Designing a minibinder against the lectin domain of polypeptide N-acetylgalactosaminyltransferase 5

The target is the ricin B-type lectin domain of mouse polypeptide N-acetylgalactosaminyltransferase 5.

Target sequence: KAPVVRASGVLINMALGKCVSIENITVTLEDCDGSSQLQQFNYTWVRLIKHGEWCVAPIPEKGSLTLYHCDNRNNRLKWLHKSASAFHPELVDHIVFENYQQLLCMEGNFSQKTLKLAACNPMELQQKWKFE

Starting binder sequence: DILKENAFIMFDMVVNIANSAKMSPEDFILSGNAELEKKLVKYLVKKYSKKEVLKILKVFIKLLKESDDYDFTDKEIKNFEKRIKKYLKEQ

Backbone model:
């Protein structure tokens, strides 16, 4: 058996041109560096955003992100990206956390120290991402 | 590969239904819950033809067997496939 991924590589904020990077037990935005191990992610077919055994996870009550130990059965670790056309066609370039109370998106900001998790806005360019 | 991307969309439908039923996607696939599986089939036929759903299902089953993300038995996968095909015929 082998990993099945939807996308892999650096995760780039399309508005800022900065990339998600591992920093201690969380993630930050840094200048993109495709050779940096700290910027390599797999977006799996089961919708985890993985770096090794660690998964990017939402903290909805704080509007922030963390790293959590990956668990394929944990719906709280699952993100929509590019697959949003089935349910949220305006958010195909967004990275979306959905529970039945909230629709929250990863957003880069000009402070650039931390990513945030904010209400999804289809018109917000800082909420648009791609894997390269 | 459009069929592979459509299989990913099928998995996304599974996650949506499982989340609303407060269960994991694995528990959904294992449960044999007719109400939930018929809901999945309704989502699929709303978006795709029956012929296309069969092609997508074939790829989805292949991904379940080949992926290291879940540890389903061949019997569990076959039973899920049989039930989905049955409900698809009933549409």
């Amino acid at each position: 058996k082998a990993p099945v991924v939807r996308a892999s590589g650096v995760l780039i904020n399309m508005a800022l041109g900065k990339c998600v990077s591992i920093e201690n037990i969380t993630v930050t935005l840094e200048d993109c560096d495709g050779s940096s191990q700290l910027q390599q992610f797999n977006y799996t077919w089961v919708r985890l955003i993985k770096h090794g055994e660690w998964c990017v996870a939402p903290i909805p009550e704080k509007g922030s992100l963390t790293l959590y130990h990956c668990d394929n059965r944990n719906n709280r670790l699952k993100w929509l990206h590019k697959s949003a056309s089935a349910f949220h066609p305006e958010l195909v370039d967004h990275i979306v956390f959905e529970n039945y109370q909230q629709l929250l998106c990863m957003e880069g900001n000009f402070s650039q120290k931390t990513l945030k998790l904010a209400a999804c806005n289809p018109m917000e360019l800082q909420q648009k991402w791609k894997f390269e | 590969d459009i069929l592979k991307e459509n299989a990913f969309i099928m998995f996304d439908m599974v996650v949506n239904i499982a989340n609303s039923a407060k269960m994991s996607p694995e528990d959904f696939i294992l449960s044999g819950n007719a109400e939930l599986e018929k809901k999945l089939v309704k989502y699929l036929v709303k978006k795709y033809s029956k012929k296309e759903v069969l092609k997508i299902l074939k790829v989805f089953i292949k991904l379940l067997k080949e992926s290291d993300d879940y540890d389903f038995t061949d019997k569990e996968i076959k039973n899920f496939e049989k039930r989905i095909k049955k409900y698809l015929k009933e549409q």

All structures and binding effects described here are computed estimates that await confirmation by experiment.

Round 1. Y70H changes a binder loop tyrosine that rests against target V46 and N72 and makes backbone-mediated hydrogen bonds with K1 and N72. Predicted affinity is diminished versus the parent sequence, meaning the best design so far, here the starting one. The mutant cannot be placed reliably on the target. Histidine may be too small and polar for a site beside a valine.

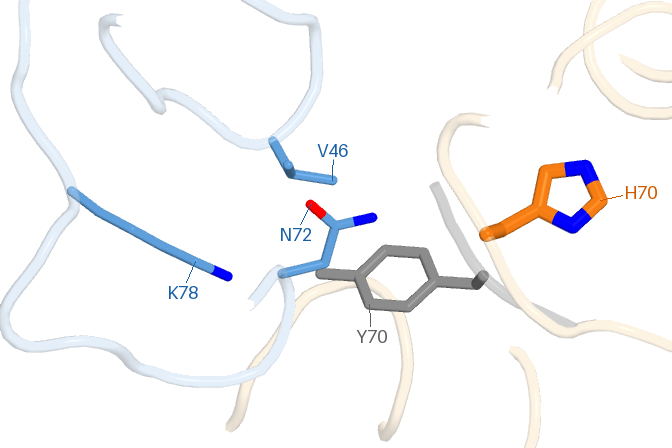
Y70H is shown with the old side chain in gray, the new one in orange, and target V46, N72 and K78 in blue. Here and below, any dashes link polar atoms that lie close in one sampled model; the text goes by what most predictions agree on, which may be fewer bonds.

Round 2. F8L alters a residue in the binder's first helix that touches target V4, R6 and W45 and has a backbone hydrogen bond with R6. The mutation is predicted to render the binder less potent at binding than the parent sequence. Leucine reaches only W45, and other contacts lapse, including the hydrogen bond from binder S67 to W45. Spanning this patch probably takes the breadth of a phenyl ring.

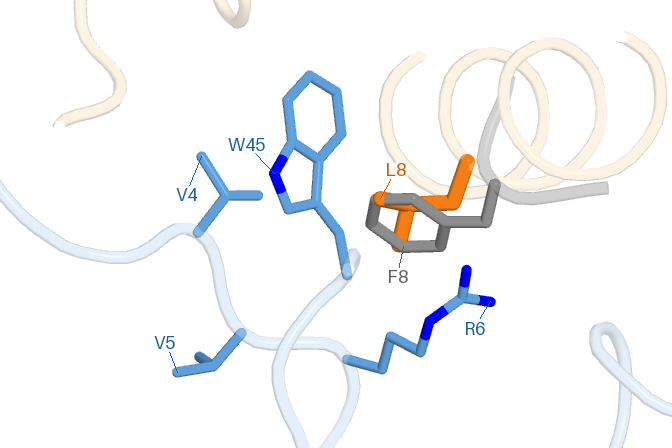
F8L is shown with target V4, V5, R6 and W45.

Round 3. L63Y/L64V replaces two leucines in the binder's fourth helix, both lying against target W45, with L63 also meeting target V4. With this pair, the binder is expected to grip the target far worse. No dependable binding mode emerges. A bulkier residue beside a shorter one may spoil the fit around the tryptophan, but their effects cannot be separated.

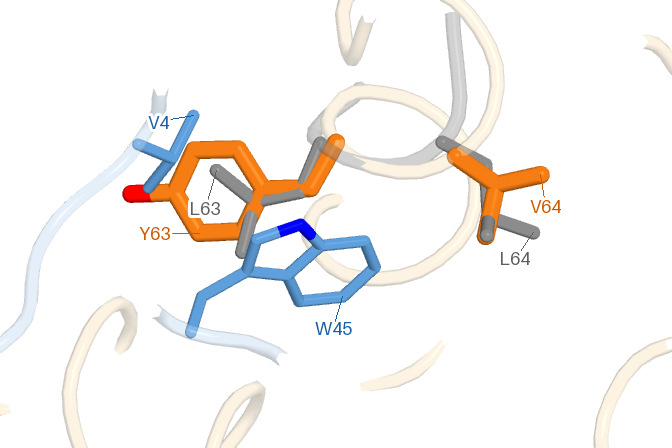
L63Y/L64V is shown with target V4 and W45.

Round 4. D12H removes a first-helix aspartate that forms salt bridges with target R6 and R47 and a hydrogen bond with S83. The resulting design is modelled as a far looser binder than the parent sequence. Its position on the target is uncertain. Histidine, larger and mostly neutral, presumably cannot replace a compact negative charge between arginines.

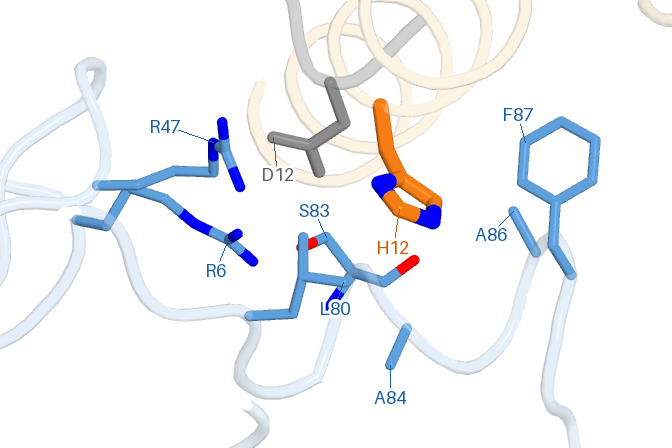
D12H is shown with target residues including R6, R47 and S83.

Round 5. D12Y puts tyrosine in place of the same aspartate, the partner of target R6, R47 and S83. Computed affinity is greatly diminished versus the parent sequence. The model settles on no convincing complex. Tyrosine can form hydrogen bonds, but it lacks the charge and may be too large for the site.

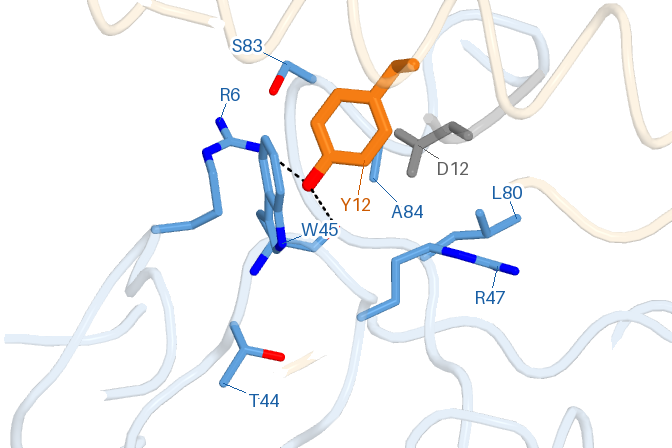
D12Y is shown with target residues including R6, W45, R47 and S83.

Round 6. M13Y exchanges a first-helix methionine that leans on target F87. The mutation is predicted to make the binder far more potent at binding, and it joins the parent sequence. Tyrosine keeps the F87 contact, while the neighboring binder D12 gains packing against target R47 and F87. An aromatic ring plausibly seats against phenylalanine more firmly than a flexible methionine does.

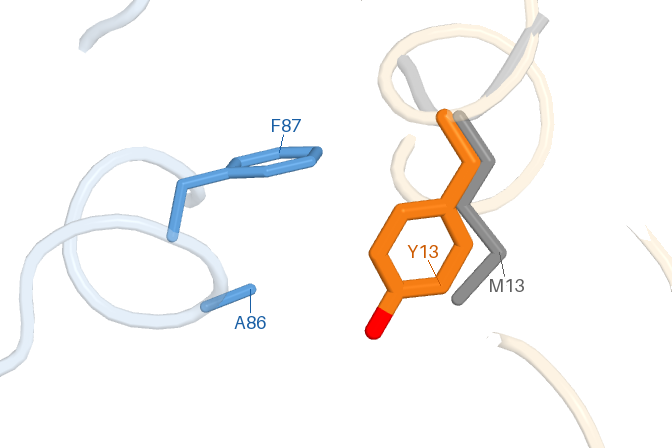
M13Y is shown with target A86 and F87.

Round 7. D69Y changes a binder loop aspartate that hydrogen-bonds to target W45, touches V46 and N72, and has a backbone hydrogen bond with N72. With D69Y, the binder's predicted grip is far worse. No trustworthy placement is found. The loop probably needs a short hydrogen-bond acceptor to meet the tryptophan.

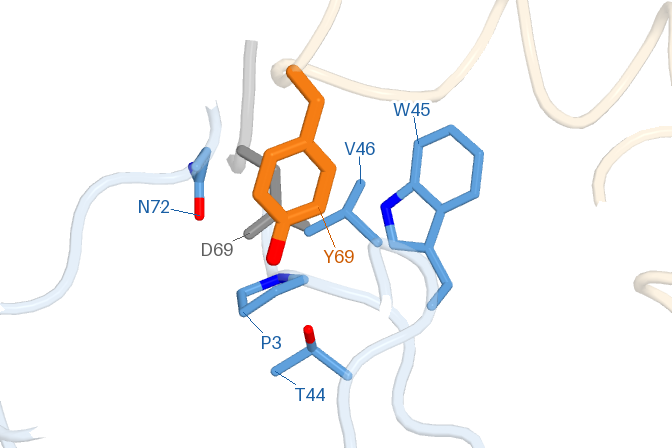
D69Y is shown with target P3, T44, W45, V46 and N72.

Round 8. D68E lengthens a binder loop residue that lies along target K1, A2 and P3 and shares a main-chain hydrogen bond with A2. The result is a tighter predicted binder, which becomes the parent sequence. Glutamate keeps the A2 and P3 contacts but leaves K1. Binder Y70 gains contact with target W45 and loses its hydrogen bond to N72, so the benefit may come from a resettling of the loop.

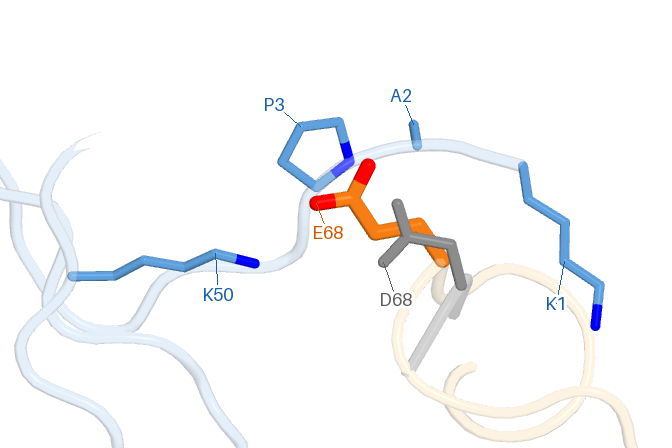
D68E is shown with target K1, A2, P3 and K50.

Round 9. A21S adds a hydroxyl to a first-helix alanine with no persistent target contact. Predicted affinity falls sharply versus the parent sequence. Serine also stays clear of the target, yet the salt bridge from binder E26 to target R73 disappears. Serine favors helices less than alanine does and may disturb the binder's local fold.

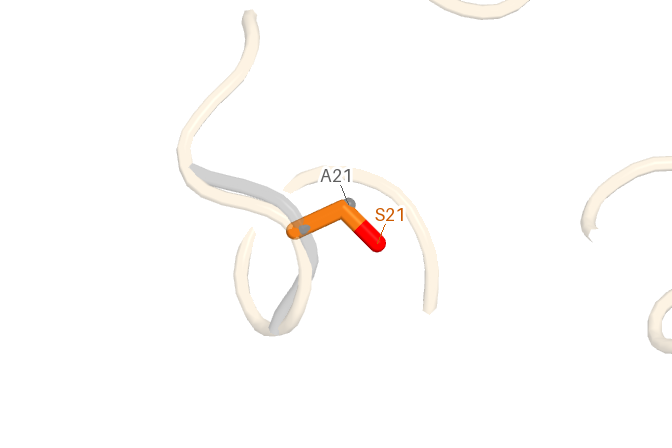
A21S is shown with the old binder laid onto the new pose and no target residue near enough to draw.

Round 10. I56M replaces a fourth-helix isoleucine that has no regular partner on the target. The mutation is expected to leave the binder much less potent at binding than the parent sequence. Methionine finds no partner either, but binder D12 loses its salt bridge to target R47 and trades packing on L80 and F87 for A84. Altered packing within the binder may be responsible, though direct contacts offer no explanation.

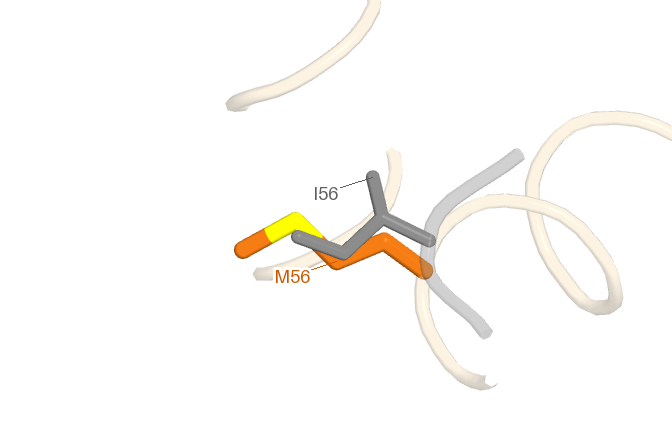
I56M is shown with no target residue within drawing range.

Round 11. Y13I substitutes isoleucine for the binder tyrosine that sits against target F87. With Y13I, the modelled binder holds the target far less well. Isoleucine makes no lasting target contact, and binder D12 loses its hydrogen bond to target S83 and its packing on L80 and F87. A short, branched side chain apparently lacks the reach of methionine or tyrosine.

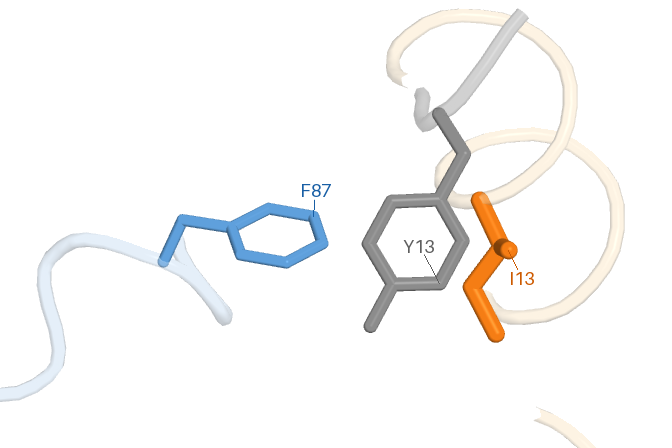
Y13I is shown with target F87.

Round 12. F8E/E68Y changes both the binder phenylalanine covering target V4, R6 and W45 and the glutamate alongside target A2 and P3. The double mutant is computed to be a far looser binder than the parent sequence. Its binding mode is unresolved. A charge on the largely nonpolar patch beneath F8 is a plausible cost, but neither mutation is tested alone.

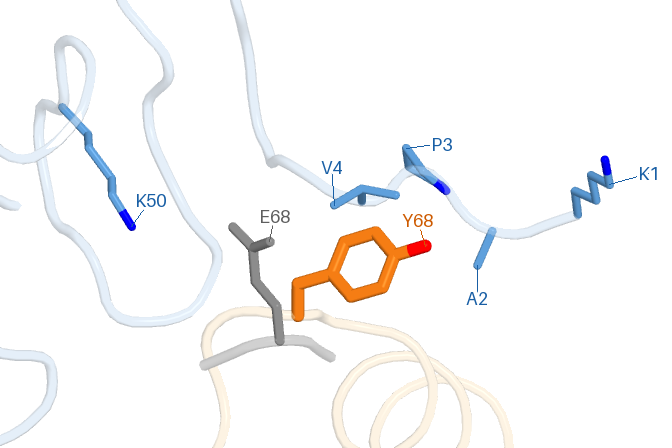
E68Y is shown with target K1, A2, P3, V4 and K50.

Round 13. V15Q/Y70F alters a first-helix valine touching target R47 and K78, and the loop tyrosine that contacts target K1, W45, V46 and N72. Predicted affinity improves, and both mutations enter the parent sequence. Glutamine keeps the valine's contacts and adds hydrogen bonds to target N75 and K78, while phenylalanine gives up only N72. Binder I9 now meets target A84 and S85, although binder D12 loses its salt bridge to R47. An amide seems well suited to these polar neighbors, but the gain cannot be assigned to either mutation.

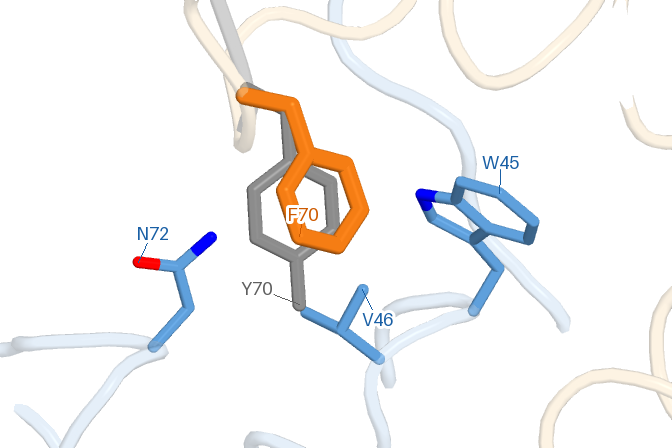
Y70F is shown with target W45, V46 and N72.

Round 14. S67M/F72E replaces a binder loop serine that touches and hydrogen-bonds to target W45, and a binder phenylalanine that only grazes target K1. The pair is predicted to render the binder far less potent at binding than the parent sequence. No reliable complex results. Losing the serine hydroxyl could be to blame, as could losing a ring that may support the loop.

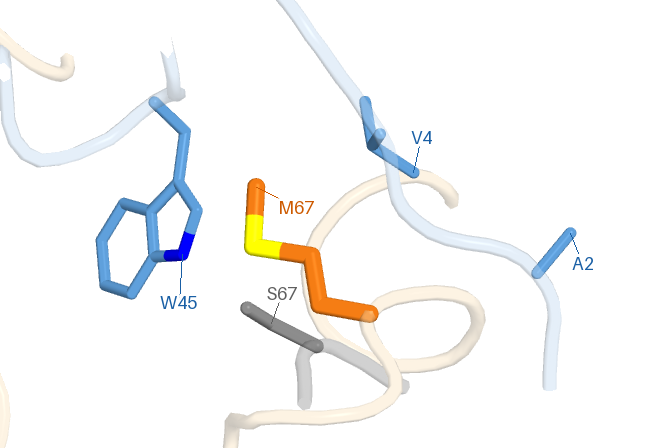
S67M is shown with target A2, V4 and W45.

Round 15. D12Y is now applied to the current parent sequence, where the aspartate pairs with target R6 and hydrogen-bonds to S83. With this mutation, the binder is expected to grip far worse. As in round 5, it cannot be positioned with confidence, suggesting that the small acid matters even without a salt bridge to target R47.

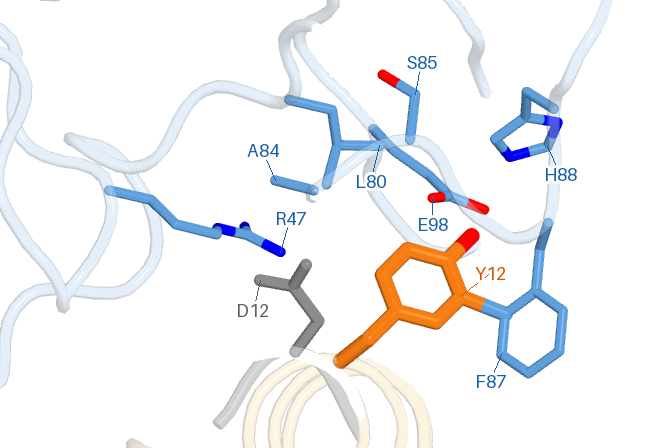
D12Y is shown with target residues including R47, L80, A84 and F87.

Round 16. E68P replaces the binder glutamate that touches target A2 and P3, bonds to the A2 main chain and now forms a salt bridge with K50. The mutant is predicted to bind about as tightly as the parent sequence, which stays unchanged. Proline lies against target K1, A2 and P3, but the glutamate's polar links vanish, as do those from binder E66, F70 and D71 to target K1 and A2. Proline's rigidity may offset these losses, or the links may contribute little.

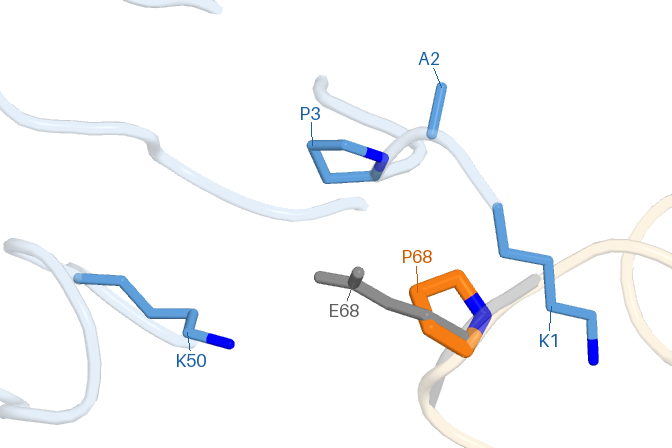
E68P is shown with target K1, A2, P3 and K50.

Round 17. Q15E turns an amide into an acid where the binder touches target R47 and K78 and hydrogen-bonds to N75 and K78. Computed affinity is greatly diminished versus the parent sequence. Glutamate forms salt bridges with R47 and K78, but target N75 loses its hydrogen bonds with both this position and binder M23. The ion pairs may not repay the cost of stripping water from a charge, which neither valine nor glutamine carries.

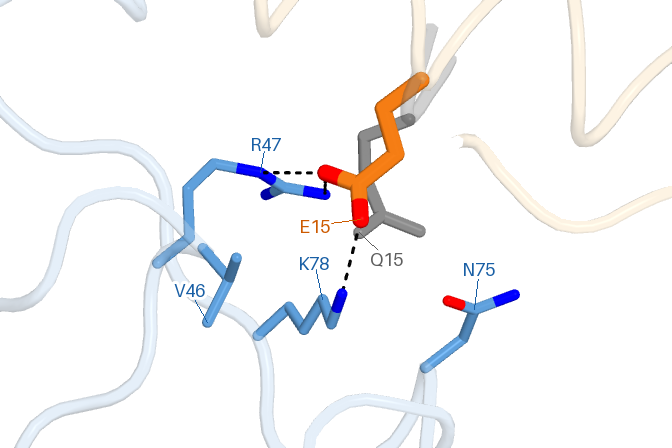
Q15E is shown with target V46, R47, N75 and K78.

Round 18. D69V exchanges the binder aspartate that hydrogen-bonds to target W45, touches V46 and has a backbone bond with N72. The mutation is predicted to make the binder much less potent at binding than the parent sequence. Valine touches all three residues and keeps the backbone bond, but the hydrogen bond to W45 is gone, and binder F8 and I9 lose contacts. Nonpolar packing seems a poor substitute for that bond.

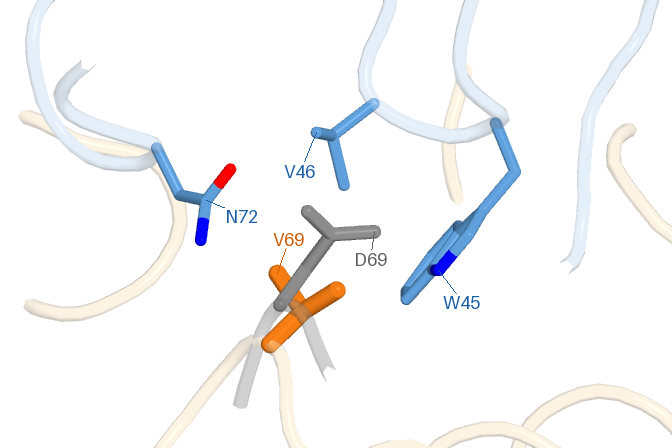
D69V is shown with target W45, V46 and N72.

The best design overall carries M13Y/V15Q/D68E/Y70F. It is predicted to bind far better than the starting design, and its interface is modelled with confidence.

Final binder sequence: DILKENAFIMFDYVQNIANSAKMSPEDFILSGNAELEKKLVKYLVKKYSKKEVLKILKVFIKLLKESEDFDFTDKEIKNFEKRIKKYLKEQ

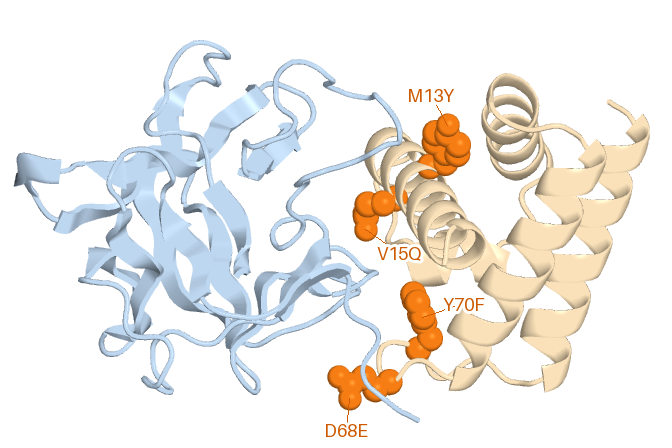
The final complex is shown with the target in pale blue, the binder in pale orange, and the side chains of M13Y/V15Q/D68E/Y70F as orange spheres.

Along the binder's first helix, the predictions favor phenylalanine at position 8 across target V4, R6 and W45, aspartate at 12 beside target R6 and S83, and tyrosine at 13 against target F87. Position 15 is best kept neutral, with glutamine able to bond to target N75 and K78, although its benefit is seen only together with Y70F.

Around target W45, the predictions favor keeping the binder's leucines at 63 and 64, its small hydrogen-bonding residues S67 and D69, and a six-membered aromatic ring at 70. Position 68 is more permissive: glutamate is preferred to aspartate, and proline does about as well as glutamate.

The predictions argue against rings at binder positions 12 and 69, valine at 69, smaller aliphatic residues at 8 and 13, and an acid at 15, despite its positive neighbors on the target. They also favor retaining binder A21 and I56, which lie outside the interface but may hold it in shape.